Client: The target is a DUF2203 family protein from Phycisphaerales.

Target sequence: MATQNAALTLSRAPKAGKKYFTVTEANQALAYVRPVTRDLMDCYAHVVDIRRRIEKPDEFDSREHLEAEYETTMDRLSELVDELHLVGVELKDFERGLIDFPSVHDDREIYLCWQFKDDHVEAWHETDAGFAGRQNVAMLDDDQPREQAA

Starting binder: MTAEEKRARARELVKGRKPGDRALQKEFLRLIRESLRDGSFSEEEAQRYMDAFLNPDDEELLEALQ

Computed backbone of the complex, before any changes:
């Protein structure tokens, strides 16, 4: 139906009031985003370790201690995710530290994406494509930072 | 804190930002989150503080916090 196709097109249009990053803005935000992502990746690795020890405890492990530590560590992880959401970015992969920055290209929402191991933001993908659909930001050439309309 | 006290604190944290100061980062984020929850900041105001905090070399963003 044409109405459904129009709704899908409109749902990918930039939303008023939402923060969208240019490539330049995303790269500048990495000074802030990178240390949060580091803490989050460390915290996640700790969660994985706790789960493994609950499943296969050694002679020194206490289940009660591990379960309490798990709850505390999960609370910390949730707070770190909230910090990223307040910045306006999304964590997509806890192990690689994959962060998506909402952005705009040709009046459509896209994501600029960054992995923790990378020095800067140099990839993007469509909102429905995810990490597998990554392309180089050079394809976005001549895009200017969108002036804030709302 | 009153809304105006929160605004003054937010400007102070933006101006005092130092590279790698994770504790200041956490304080700033907590202030922004709390101010949004209690209505002290509109979403547009909070975004201006966030933009200035995230872009320390952009003097125009800092001046917009007046």
């Amino acid at each position: 139906m044409a109405t459904q196709n129009a709704a899908l097109t409109l749902s990918r249009a930039p939303k008023a009031g939402k923060k969208y990053f240019t490539v330049t803005e995303a790269n500048q935000a990495l000074a802030y985003v990178r240390p949060v992502t580091r803490d989050l990746m460390d915290c996640y690795a700790h969660v994985v370790d706790i789960r493994r020890r609950i499943e296969k405890p050694d002679e020194f492990d206490s289940r009660e201690h591990l379960e309490a530590e798990y709850e505390t560590t999960m609370d910390r992880l949730s707070e770190l995710v909230d910090e990223l959401h307040l910045v306006g970015v999304e964590l997509k992969d806890f192990e690689r530290g994959l962060i998506d920055f909402p952005s705009v290209h040709d009046d459509r929402e896209i994501y600029l994406c960054w992995q923790f191991k990378d020095d800067h933001v140099e990839a993007w993908h469509e909102t429905d494509a995810g990490f597998a659909g990554r392309q180089n930001v050079a394809m976005l050439d001549d895009d200017q930072p969108r002036e804030q309309a709302a | 804190m009153t809304a105006e006290e929160k605004r003054a604190r937010a400007r102070e944290l933006v101006k005092g930002r130092k590279p790698g100061d994770r504790a200041l980062q956490k304080e700033f984020l907590r202030l922004i989150r709390e101010s949004l929850r209690d209505g002290s900041f509109s979403e547009e105001e909070a975004q201006r503080y966030m933009d200035a905090f995230l872009n320390p070399d952009d003097e125009e963003l800092l001046e917009a916090l007046q």

Consultant: All structures and outcomes here are computed predictions, not experimental measurements.

Client: What does swapping the binder's asparagine 55 to glutamine do?

Consultant: Asn55, in a loop, grazes the target's Glu25 and Gln28. The variant ranks better and becomes the current lead. Gln55 rests against both and hydrogen-bonds to the Glu25 backbone, perhaps helped by its longer reach.

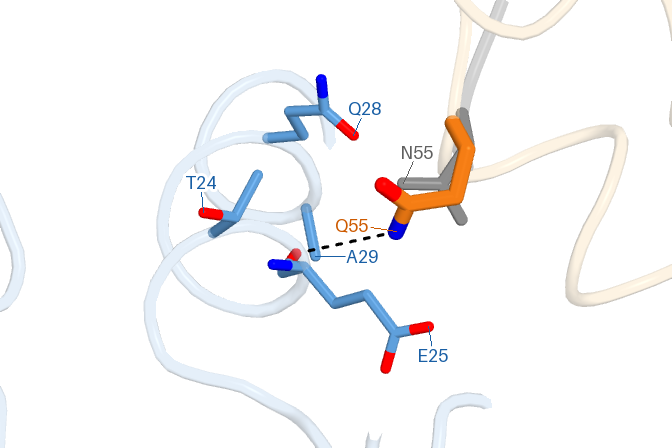
Asparagine 55 (gray) to glutamine (orange), with target Thr24, Glu25, Gln28 and Ala29 in blue. Each close-up shows one of several predicted models, with close polar atoms joined by dashes; only those that persist from model to model count as bonds in the text.

Client: And leucine 54 to alanine?

Consultant: Leu54, in helix 3, lies against the target's Tyr32 and Val87. This variant ranks far worse. No reliable binding arrangement emerges, probably because a methyl group cannot cover that hydrophobic patch.

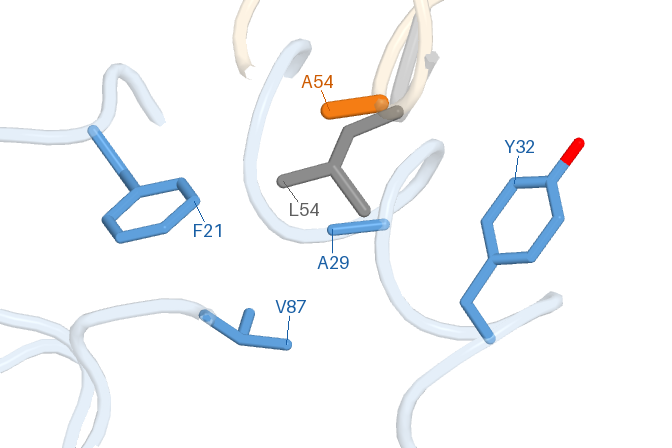
Leucine 54 to alanine, overlaid on the lead's pose, with target Phe21, Ala29, Tyr32 and Val87.

Client: What about glutamine 55 to arginine?

Consultant: Gln55 touches target Glu25 and Gln28, and the swap is predicted to be deleterious. Arg55 finds no lasting partner, so losing the backbone hydrogen bond may be the cost. Elsewhere, binder Lys26 gains a salt bridge to target Asp39, while binder Gln47 leaves target Lys19.

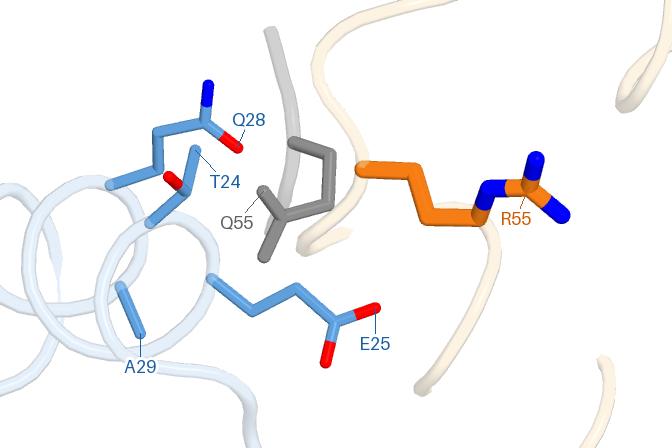
Glutamine 55 to arginine, near target Thr24, Glu25, Gln28 and Ala29.

Client: How does aspartate 57 to alanine fare?

Consultant: Asp57 is a loop residue with no persistent target contact. The variant comes out behind in the prediction. Ala57 has no partner either, so contacts don't explain the result.

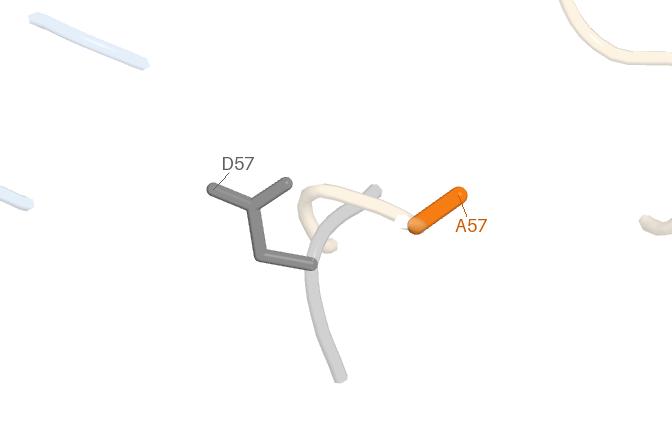
Aspartate 57 to alanine, overlaid on the variant's pose, with no target residue nearby.

Client: And lysine 18 to valine?

Consultant: Lys18, also in a loop, only brushes target Tyr32. The swap is predicted to be strongly deleterious, leaving the binder's placement uncertain. So slight a contact hardly explains that, though a beta-branched valine might distort the loop.

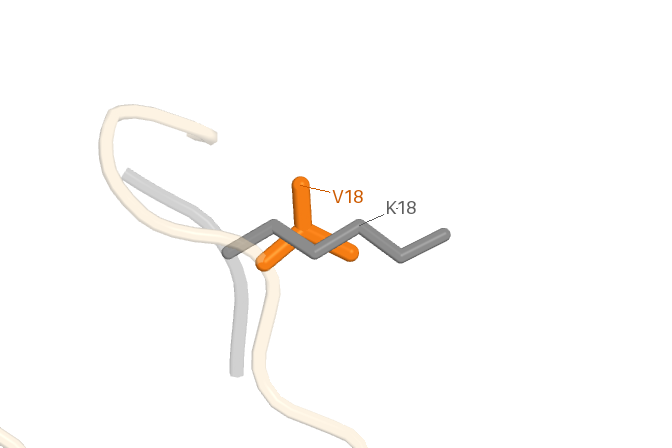
Lysine 18 to valine, overlaid on the lead's pose, with no target residue close enough to draw.

Client: What happens with phenylalanine 53 to methionine?

Consultant: Phe53, in helix 3, leans on target Tyr32. The variant ranks far better and is now the current lead. Met53 keeps that contact, and its flexible chain may fit the ring more comfortably. The gain comes despite binder Leu29 leaving target Leu86 and binder Gln47 leaving target Lys19.

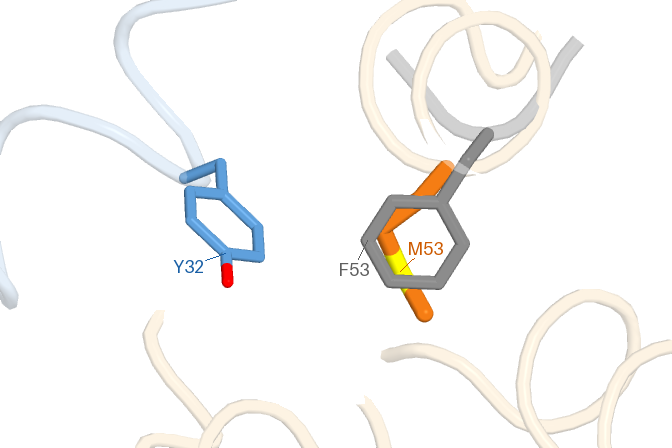
Phenylalanine 53 to methionine, beside target Tyr32.

Client: How about glutamine 55 to glutamate?

Consultant: Gln55 sits against target Glu25 and bonds to its backbone. This one comes out far behind in the prediction, with no dependable pose. Glutamate's side chain cannot donate that hydrogen bond, and its charge probably repels Glu25.

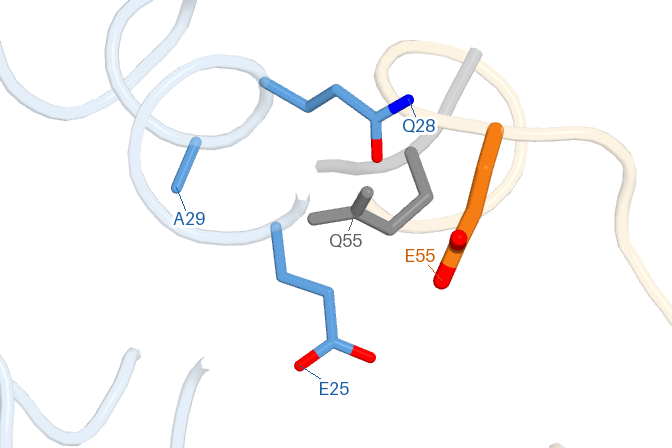
Glutamine 55 to glutamate, with target Glu25, Gln28 and Ala29.

Client: And glutamine 55 back to asparagine?

Consultant: The same contacts with target Glu25 are at stake. The swap is predicted to be neutral, and Gln55 stays. Asn55 merely skims target Gln28, so the hydrogen bond seems dispensable with Met53 present, which tempers glutamine's earlier advantage.

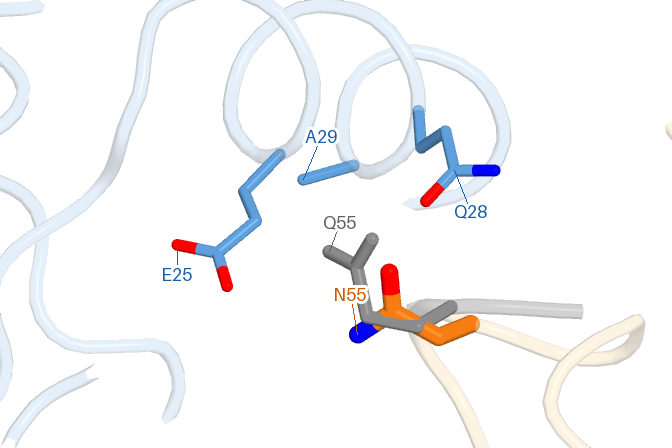
Glutamine 55 to asparagine, with target Glu25, Gln28 and Ala29.

Client: What does arginine 22 to lysine do?

Consultant: Arg22, in helix 2, lies along target Pro35, Val36 and Asp39, forming salt bridges with Asp39 and Glu83. The variant ranks far worse and has no trustworthy pose. Charge alone seems insufficient, perhaps because lysine cannot span both acids as arginine's broad guanidinium group does.

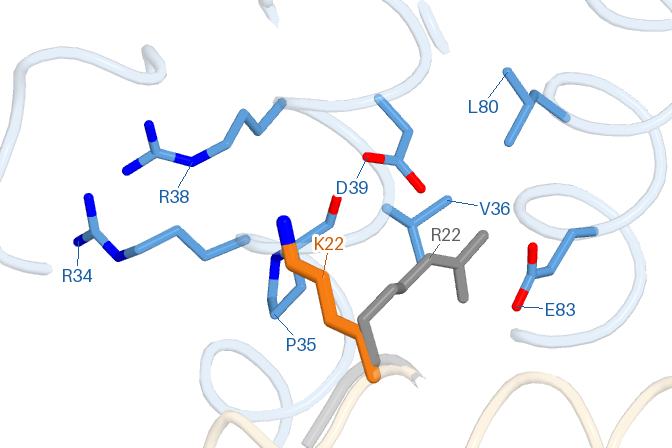
Arginine 22 to lysine, overlaid on the lead's pose, with target residues including Pro35, Val36, Asp39 and Glu83.

Client: And arginine 22 to methionine?

Consultant: This replaces the same link to target Asp39 and Glu83. It is predicted to be strongly deleterious. Again the binder cannot be placed with confidence, suggesting that a long neutral chain is no substitute.

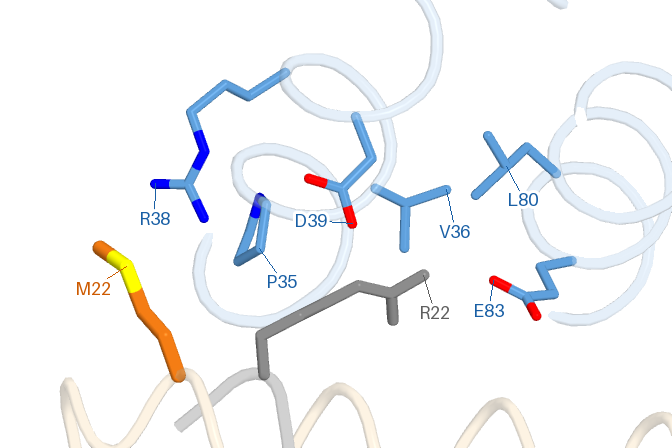
Arginine 22 to methionine, with target residues including Pro35, Val36, Asp39 and Glu83.

Client: What about leucine 29 to alanine?

Consultant: Leu29, in helix 2, presses on target Glu83. The swap is predicted to be beneficial and joins Met53 and Gln55 in the current lead. The binder's Ala29 still touches Glu83, and its Gln47 regains target Lys19. A smaller hydrophobic group may crowd the acid less.

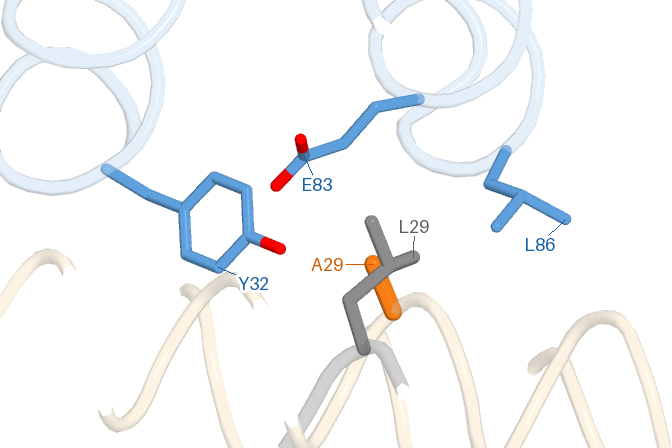
Leucine 29 to alanine, with target Tyr32, Glu83 and Leu86.

Client: How does leucine 54 to phenylalanine compare?

Consultant: Leu54 now nestles among the target's Phe21, Ala29, Tyr32 and Val87. The variant ranks far worse. Phe54 keeps those partners except Phe21, the binder shifts, and its Gln55 loses target Gln28. Together with the alanine result, this suggests a pocket sized for leucine.

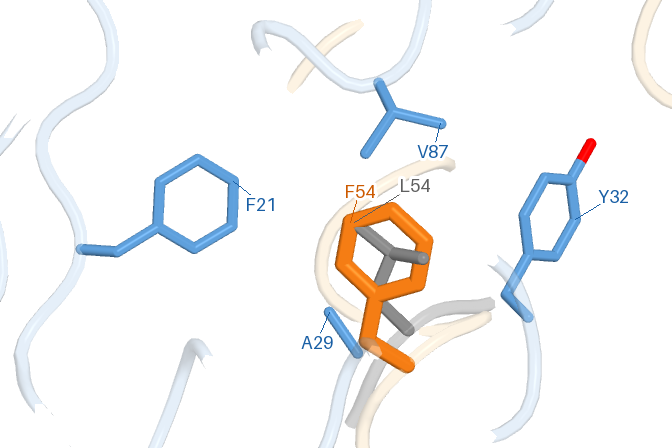
Leucine 54 to phenylalanine, with target Phe21, Ala29, Tyr32 and Val87.

Client: And phenylalanine 28 to tyrosine?

Consultant: Phe28, in helix 2, makes glancing contact with target Tyr32. The variant ranks about level, so the current lead stands. Tyr28 has no consistent target contact, and its hydroxyl apparently adds little.

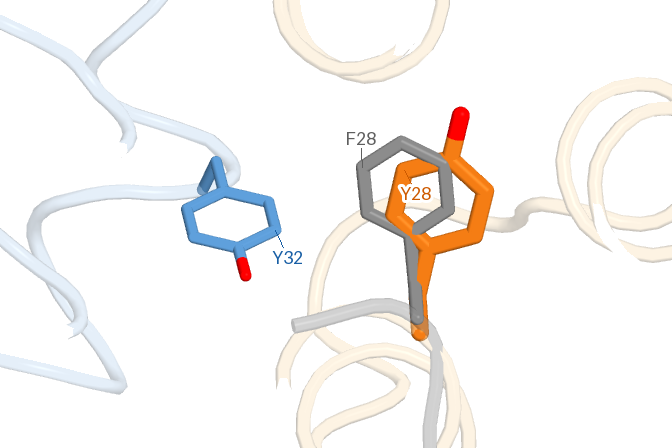
Phenylalanine 28 to tyrosine, near target Tyr32.

Client: What about arginine 33 to lysine?

Consultant: Arg33, in helix 2, just reaches target Glu79 and Leu86. The swap is predicted to be neutral and is not kept. Lys33 forms a salt bridge with target Asp82, but at the rim of the interface, competition from water may offset it.

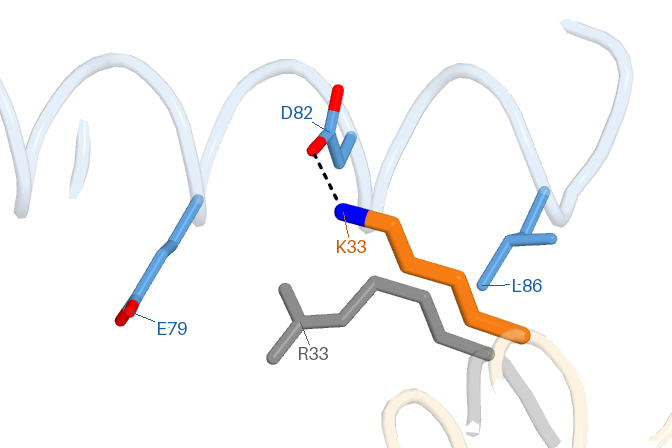
Arginine 33 to lysine, with target Glu79, Asp82 and Leu86.

Client: How does glutamine 47 to tyrosine fare?

Consultant: Gln47, in helix 3, rests on target Lys19. The variant comes out far behind in the prediction, without a reliable pose. An earlier lead manages without that contact, so the bulky ring is the likelier problem.

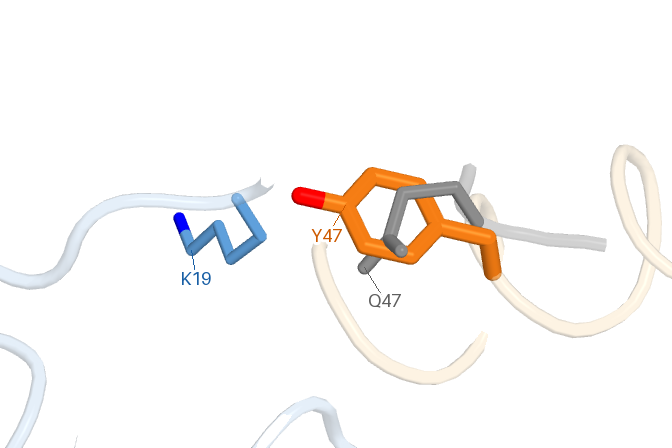
Glutamine 47 to tyrosine, beside target Lys19.

Client: And arginine 22 to leucine?

Consultant: Arg22 covers target Pro35 and Val36 and pairs with Asp39 and Glu83. The variant ranks worse. Leu22 retains the hydrophobic contacts but loses the salt bridges, which probably accounts for the drop. Its shape may suit this surface better than lysine's or methionine's, though those swaps belong to an earlier lead.

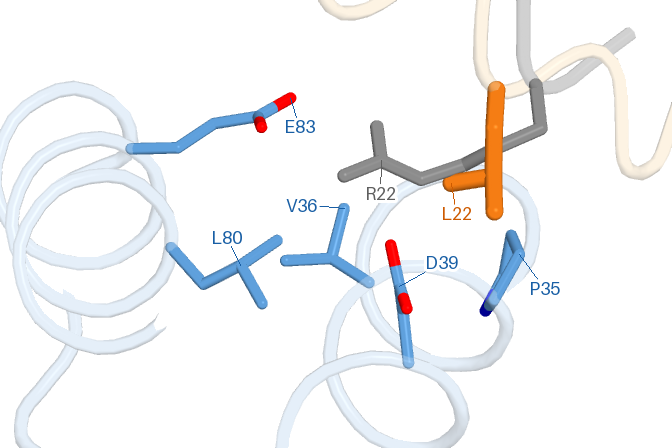
Arginine 22 to leucine, with target Pro35, Val36, Asp39, Leu80 and Glu83.

Client: What does methionine 50 to tyrosine do?

Consultant: Met50, in helix 3, lies across target Leu86 and Val87. The prediction puts the variant about even, and Met50 stays. Tyr50 keeps both contacts and adds packing and a hydrogen bond with target Tyr32. However, binder Gln25 loses its bond to that residue's backbone, so the changes may cancel.

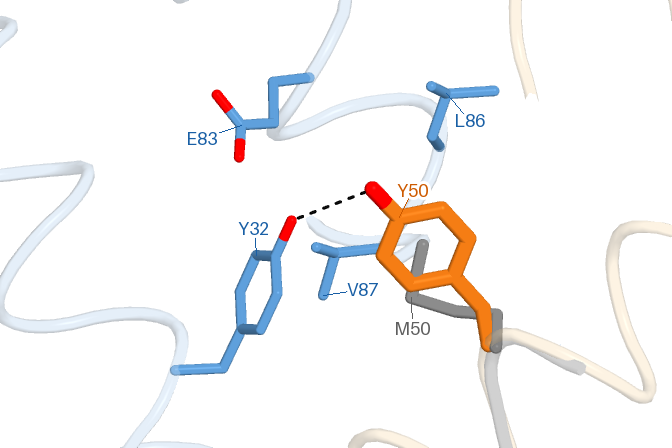
Methionine 50 to tyrosine, with target Tyr32, Glu83, Leu86 and Val87.

Client: And leucine 36 to aspartate?

Consultant: Leu36, in helix 2, lightly contacts target Leu86. The swap is predicted to be strongly deleterious. The binder docks differently, with Asp36 forming a salt bridge to target Arg51. A charge near the hydrophobic patch may disfavor the original arrangement.

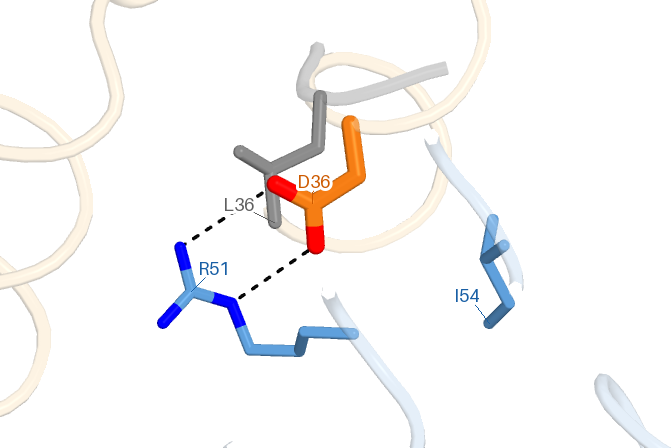
Leucine 36 to aspartate, overlaid on the variant's pose, with target Arg51 and Ile54.

Client: Which design ranks best overall?

Consultant: The one combining asparagine 55 to glutamine, phenylalanine 53 to methionine and leucine 29 to alanine. It ranks far better than the start, and its interface is predicted with confidence.

Its sequence: MTAEEKRARARELVKGRKPGDRALQKEFARLIRESLRDGSFSEEEAQRYMDAMLQPDDEELLEALQ

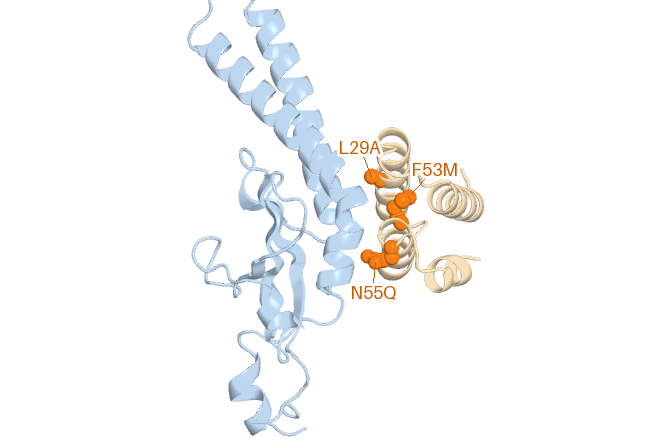
The whole complex, with the target pale blue, the binder pale orange and side chains that differ from the start as orange spheres.

Client: So what does this target want from a binder?

Consultant: The predictions favor two anchors. One is arginine at binder position 22, lying over target Pro35 and Val36 while pairing with Asp39 and Glu83. The other is leucine at 54, fitted among target Phe21, Ala29, Tyr32 and Val87, where alanine seems too small and phenylalanine too large.

Around them, the predictions favor flexible methionine at 53 against target Tyr32, small alanine at 29 beside target Glu83, and a neutral amide at 55 near target Glu25 and Gln28. Methionine or tyrosine at 50 can cover target Leu86 and Val87. The modelled interface also joins binder Gln25, Ile32 and Asp51 to target Tyr32, Leu86 and Lys19, respectively, though no swap tests those positions.

The predictions argue against glutamate or arginine at binder position 55, tyrosine at 47 and aspartate at 36. They also favor keeping the binder's loop residues Lys18 and Asp57, although these hardly meet the target. An added salt bridge or hydrogen bond does not by itself improve predicted binding, so judge each alongside the contacts it displaces.